Biochemist: The target is a PqqD family protein from unclassified Acidobacteriota, possibly just one domain of it, and the binder is a nanobody.

Target: MNVEFPLFVFEKDDRSMLLIERPDRLLYHLETIDIENDEYLFWDSTGAGVSVSVARDAIDQITRCNQSMSLSDAFKAYVQSLGLGVSVDGPPIEVWRRIQSRIPKRKPLWRRLFGR

Starting nanobody: DVQLVESGGGLVQAGGSLRVSCAASGRTDYIRTMGWFRQAPGKEREFVAAIKWRNGNTYYADSVKGRFTISRDSAKNTVYLQMNSLKPEDTAVYYCAAKVKYYDYYSGRKVAENYWGQGTQVTVSS

This is the structural model for those sequences.
Amino acid sequence: MNVEFPLFVFEKDDRSMLLIERPDRLLYHLETIDIENDEYLFWDSTGAGVSVSVARDAIDQITRCNQSMSLSDAFKAYVQSLGLGVSVDGPPIEVWRRIQSRIPKRKPLWRRLFGR
Amino acid sequence: DVQLVESGGGLVQAGGSLRVSCAASGRTDYIRTMGWFRQAPGKEREFVAAIKWRNGNTYYADSVKGRFTISRDSAKNTVYLQMNSLKPEDTAVYYCAAKVKYYDYYSGRKVAENYWGQGTQVTVSS
């Protein structure tokens, strides 16, 4: 089964999310050691769960998997963490766009690089 | 603890170049990211550039892309910022920053901390 980009990424510690458009952007946004430490959950553009593995400090495999948490549940947690009252019903990319349109201030890149 | 020491700041004419350095010492094994922020008088501190320590990926603020280059010497735990085509608007105190991240076995928590240098003044005259 082929994983369909973009991927939706959920960070377990702070319940934040980001969208990764292409495979070559995974390590632009994420670090191998954090993936190895199981800090994230992933879904593809269809909402299917995705597993990302690392070997030799590089992305090894990106495959569909069963997730205990659905993408809809991840969107709910994300919306809740933002204090927004936004519906998470509908296709994943439409939900993503709806959430992004309600965020009053875009998160600057350095927040992920130097974030807690 | 990590200590950061900047050097290389100074006065330069517009259009000129300057290179600032930041050496990290102490418990440097857990450094994940090093980078530069700057603060001009009366303005908030803003991001300039960063490099991820492990894979070498670089990141730049839009205002400096194409003019500034961040690089590293991992053996010396040192990061450099080469600043070309300098403008008066680049005048600021430049601060080195390092992000450290590790797993604290005793607390059972992941620890992420930022360390800052004391800054180096860069002044670009017209």

Where is the site?

Structural biologist: It combines an acidic stretch of the target, including E31, D34 and E39, with a hydrophobic helix bearing L109, W110, L113 and F114. Loop residues L27, Y28 and D57 also take part. Numbering is sequential along each chain, with no antibody scheme. All structures and binding effects here are computed, not measured.

Biochemist: What does K52G/Y59A/A98S do to the nanobody?

Structural biologist: It is predicted to diminish binding greatly. In the starting design, K52 and Y59 of CDR2 hydrogen-bond to the backbone of target Y28, and Y59 lies against target Y28, L109 and L113. A98 only grazes target F114. Stripping those CDR2 side chains probably removes an anchor, but the mutant has no reliable placement to inspect.

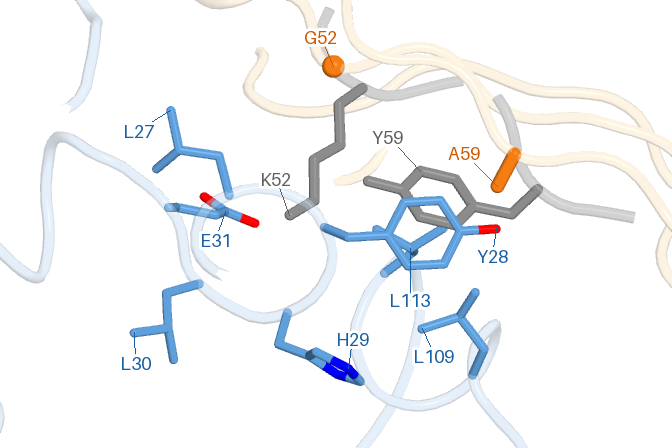
Y59A and K52G near target Y28, E31, L109 and L113, with old side chains gray, new ones orange and target residues blue. Only one of the repeated predictions is pictured each time, with dashes for its possible hydrogen bonds; the description keeps to bonds found in a majority of the models.

Biochemist: Back on the starting design, what about T33I/K52F/K99H?

Structural biologist: This mutant is predicted to diminish binding. I33 in CDR1 still meets target F114, but F52 leaves target Y28 and E31 for L109 and W110. H99 in CDR3 trades a hydrogen bond with target G115 for one with E31. The nanobody shifts and its R32 loses salt bridges to target E31 and D34, which may outweigh the new hydrophobic contacts.

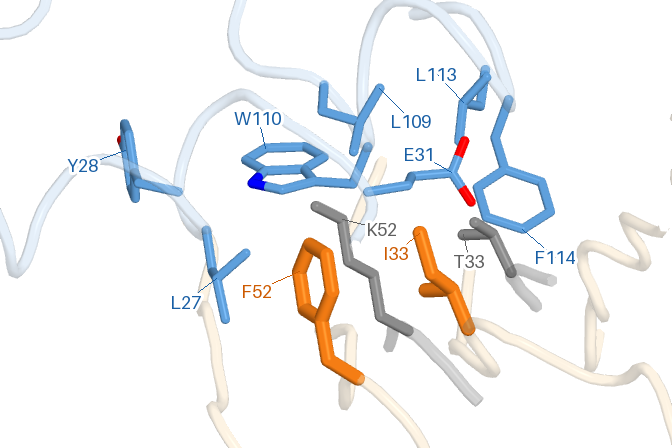
K52F and T33I with target Y28, E31, L109, W110 and F114.

Biochemist: And K99S alone?

Structural biologist: Predicted binding is essentially unchanged, so the starting design stays. Like lysine, serine rests against target F114, and it hydrogen-bonds to the backbone of target L113 instead of G115. A long, charged side chain seems dispensable here.

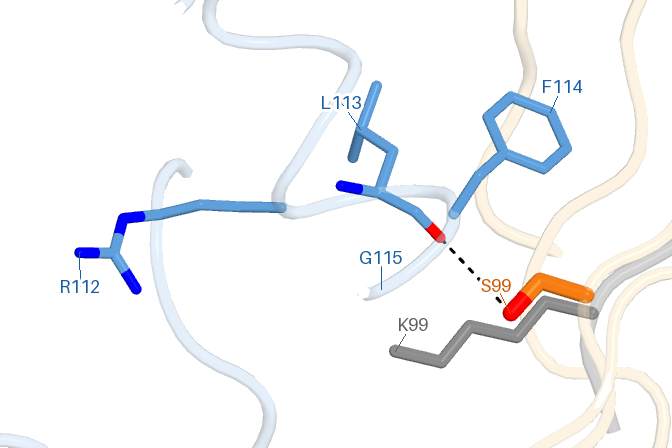
K99S beside target L113, F114 and G115.

Biochemist: How does R32S fare?

Structural biologist: That mutation is predicted to diminish binding. R32 in CDR1 lies against target E31 and I33 and forms salt bridges with E31 and D34, whereas serine makes no lasting contact. The nanobody's K101 and K110 also lose their salt bridges to target E39. Arginine's reach and charge apparently suit this acidic patch.

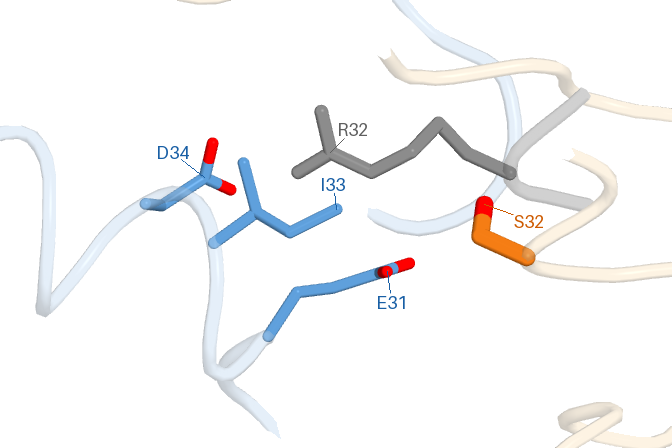
R32S with target E31, I33 and D34.

Biochemist: What happens with G35N/R54Q/Y59K?

Structural biologist: Together they are predicted to diminish binding sharply. The nanobody's G35 skims target F114, R54 pairs with target D57, and Y59 covers target Y28, L109 and L113. Lysine at 59 would bring charge to a hydrophobic surface, but with the new orientation uncertain, no mutation can be singled out.

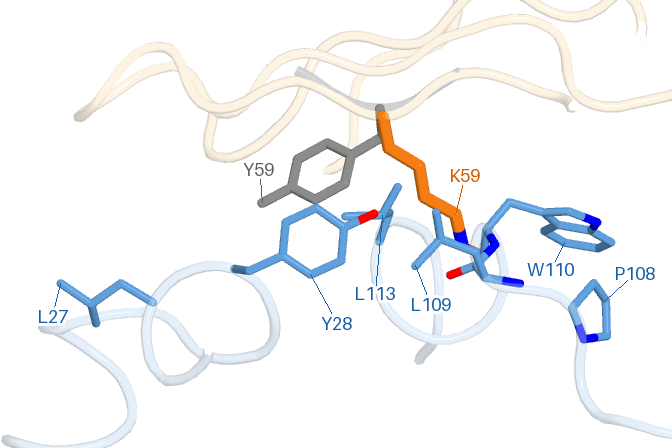
Y59K near target Y28, L109 and L113, with the mutant laid onto the earlier design's pose.

Biochemist: What about K52I/K110H/A112E?

Structural biologist: The combination is predicted to diminish binding. Isoleucine cannot make K52's side-chain hydrogen bond to target Y28. In CDR3, mostly neutral histidine is a poor substitute for K110's salt bridge with target E39, while A112, which touches target R116, becomes acidic. These are chemical guesses, since the mutant's position is unresolved.

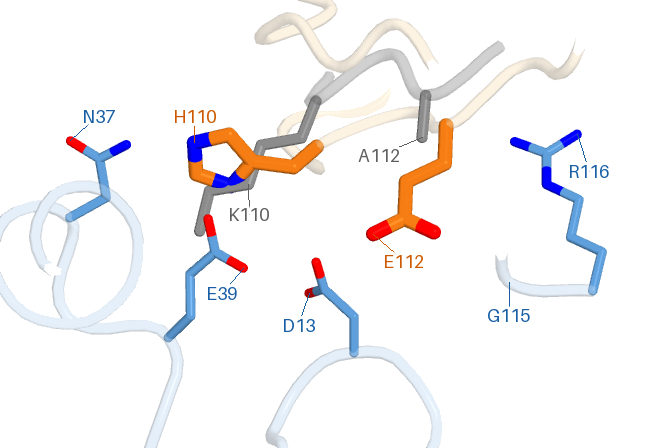
K110H and A112E with target D13, E39 and R116.

Biochemist: And N57L/A97M/K101R?

Structural biologist: This set is predicted to diminish binding too, with no trustworthy docked structure. The nanobody's N57 hydrogen-bonds to the backbone of target L27, A97 touches target F114, and K101 pairs with target D34 and E39. Arginine preserves the charge, so crowding by methionine or the lost hydrogen bond may matter more.

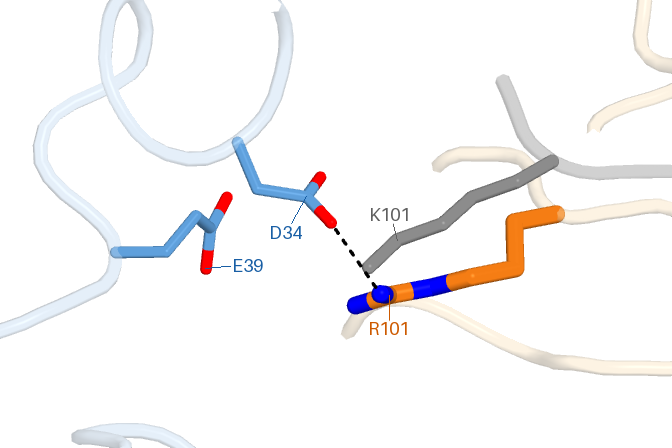
K101R beside target D34 and E39.

Biochemist: How does R32K/A97L/K110E compare?

Structural biologist: It is predicted to diminish binding severely. K110E puts a negative charge where lysine pairs with target E39, inviting repulsion. Leucine adds bulk beside target F114, and lysine may not reproduce R32's hold on target E31 and D34. No dependable arrangement emerges to separate these possibilities.

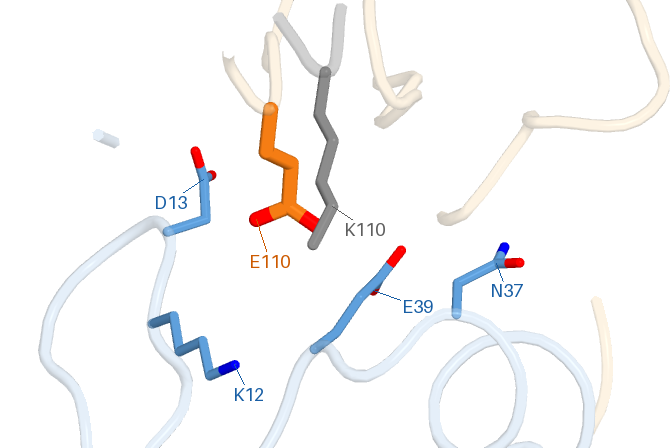
K110E with target D13, N37 and E39.

Biochemist: What does Y59L do by itself?

Structural biologist: This one change is predicted to diminish binding greatly, and the nanobody no longer docks convincingly. Leucine is hydrophobic, but lacks both the flat ring that covers target Y28, L109 and L113 and the hydroxyl for bonding to Y28's backbone. Hydrophobicity alone appears insufficient.

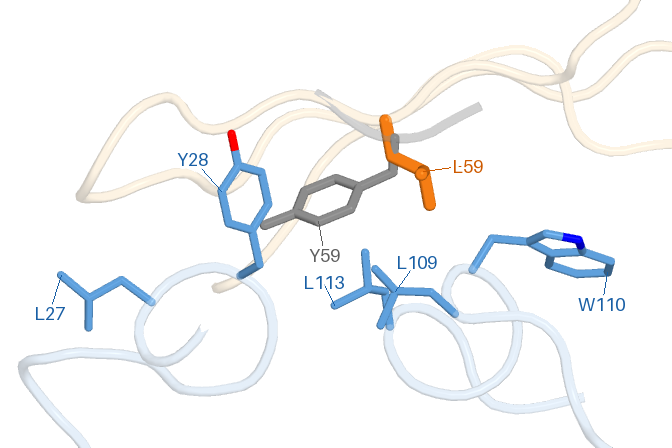
Y59L facing target Y28, L109 and L113.

Biochemist: And in company, as N55D/Y59L/K99N?

Structural biologist: Again the mutant is predicted to diminish binding steeply, and its placement is unclear. N55 in CDR2 only brushes target L27, and position 99, beside target F114 and G115, tolerates serine. Y59L could account for the loss, and the other changes do not rescue it.

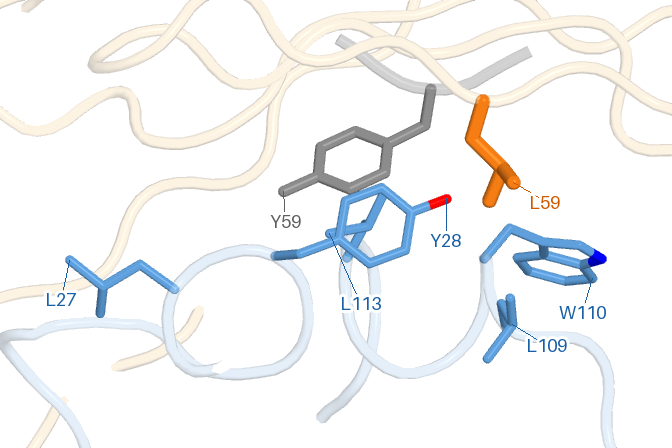
Y59L with target L27, Y28, L109, W110 and L113.

Biochemist: What comes of T33L/N57I/A97S?

Structural biologist: It is predicted to boost binding greatly and becomes the best design so far. L33 reaches target L113 as well as the F114 that threonine touches. I57 gives up a backbone hydrogen bond to target L27 and nestles against L27 and Y28. S97 has only glancing contact with target F114, and the nanobody's Y103 now meets target I33. Broader hydrophobic coverage is a plausible cause, though the individual contributions are unknown.

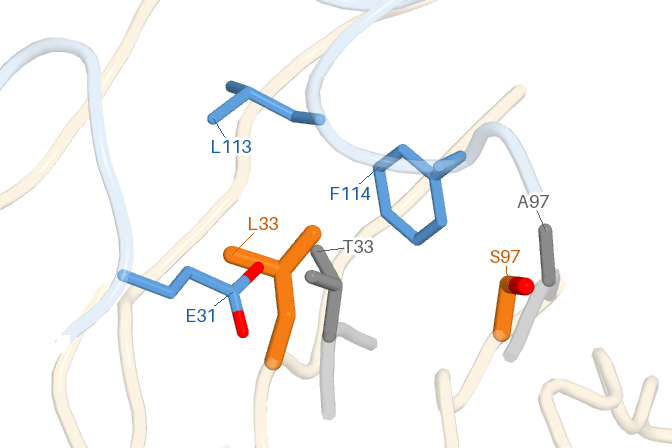
T33L and A97S near target E31, L113 and F114.

Biochemist: With those carried forward, what about N55Y/T58V/A112P?

Structural biologist: That is predicted to diminish binding drastically. In CDR2, N55 and T58 lie at the fringe, by target L27 and Y28 respectively. The nanobody's A112 makes a backbone hydrogen bond with target R116. Proline could disturb that backbone, or tyrosine could crowd the edge, but the modelled complex is too uncertain to tell.

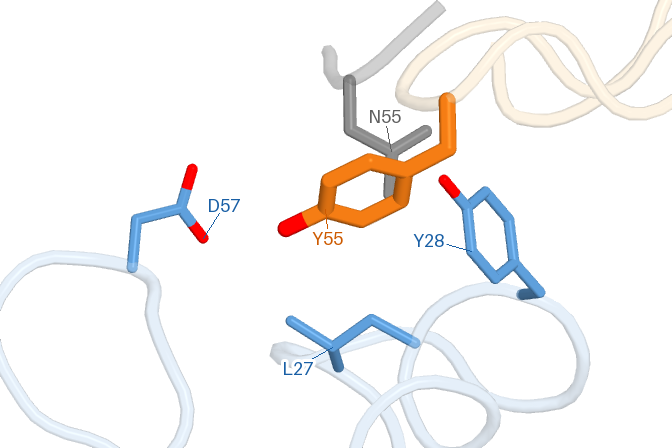
N55Y near target L27, Y28 and D57.

Biochemist: And R54I?

Structural biologist: It is predicted to boost binding, making this the best design so far. Isoleucine keeps contact with target D57 but gives up arginine's salt bridge, while the nanobody's K101 gains one with target E31. The local contacts don't explain the gain, although the original charge pair is evidently expendable.

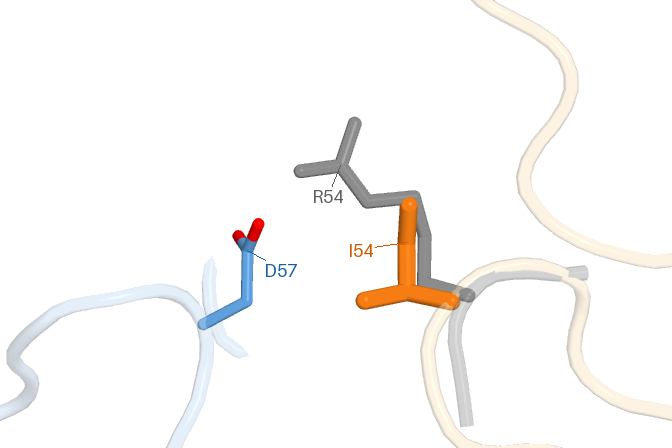
R54I beside target D57.

Biochemist: Building on that, what does K52Y/I54A/Y59F do?

Structural biologist: These mutations are predicted to diminish binding greatly. By now K52 hydrogen-bonds to the backbone of target L27 and L30, and tyrosine replaces those bonds with contacts to E31 and L113. A54 still touches target D57. F59 keeps the ring contacts but loses the hydrogen bond to target Y28. The missing polar anchors may be responsible, though the hydroxyl's role isn't isolated.

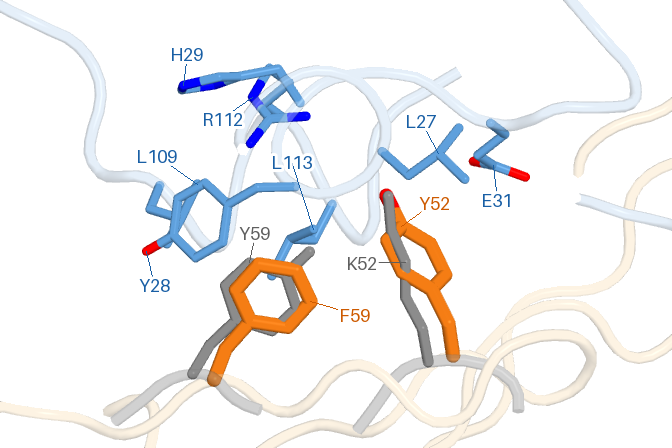
K52Y and Y59F with target L27, Y28, E31, L109 and L113.

Biochemist: What about A50L/S97V/N114L?

Structural biologist: They are predicted to diminish binding heavily. L50 in CDR2 extends alanine's contact with target F114 to W110 and L113, and V97 sits more firmly against F114. But the nanobody's L114 loses asparagine's hydrogen bond to the backbone of target F114, and its K101 parts from target E31. Extra bulk around F114 may disturb the fit despite adding contacts.

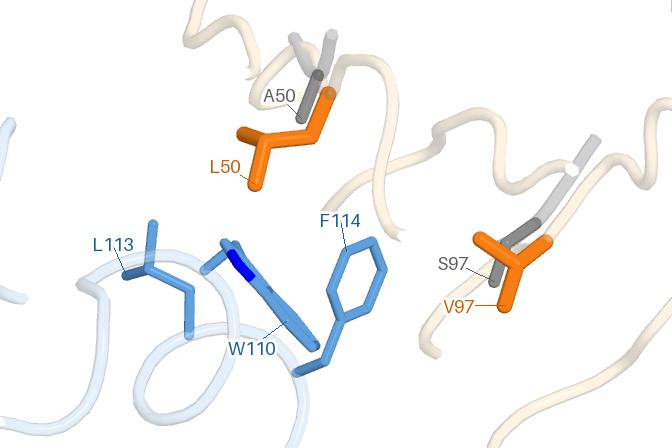
A50L and S97V around target W110, L113 and F114.

Biochemist: And K52H/R109E/K110R?

Structural biologist: This mutant is predicted to boost binding and is kept. H52 leaves the backbone of target L27 and L30 to hydrogen-bond with E31. The nanobody's K110 at this stage pairs with target D13, whereas R110 spans D13 and E39, despite the like charge of target R116 nearby. Position 109 in CDR3 makes no persistent contact before or after. Better engagement of the target's acids may explain the gain, but no one mutation can take credit.

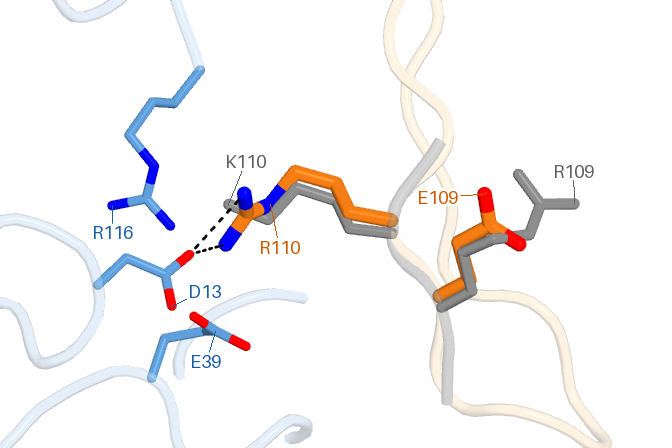
K110R and R109E with target D13, E39 and R116.

Biochemist: Which design is best overall?

Structural biologist: That last one, carrying T33L/K52H/R54I/N57I/A97S/R109E/K110R. Its modelled interface is confident, and it is predicted to bind far better than the start.

Final nanobody: DVQLVESGGGLVQAGGSLRVSCAASGRTDYIRLMGWFRQAPGKEREFVAAIHWINGITYYADSVKGRFTISRDSAKNTVYLQMNSLKPEDTAVYYCSAKVKYYDYYSGERVAENYWGQGTQVTVSS

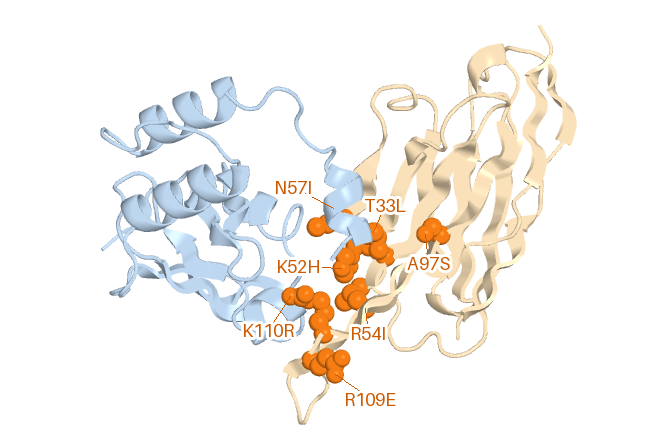
The whole final complex, with the target pale blue, the nanobody pale orange and side chains that differ from the start as orange spheres.

Biochemist: So what does this target want from a binder?

Structural biologist: The predictions favor a fitted hydrophobic surface bordered by polar and positive groups. The nanobody's L33, A50 and framework F37 and F47 enclose the target helix around W110, L113 and F114, while I57 covers target L27 and Y28. Y59 links those patches with its ring and hydroxyl. The nanobody's K99 and N114 hydrogen-bond to the backbone around target F114, though serine also serves at 99.

For the target's acids, the predictions favor arginine at 32, lysine at 101 and arginine at 110, with H52 and Y103 hydrogen-bonding to target E31 and D34. At 54, isoleucine is preferred to arginine.

The clearest things to avoid are leucine at 59 and serine at 32. Evidence from combined mutations also argues, less firmly, against other replacements for Y59, bulk at 50 or 97, hydrophobic residues at 52 or 114, proline at 112 and negative charge at 110.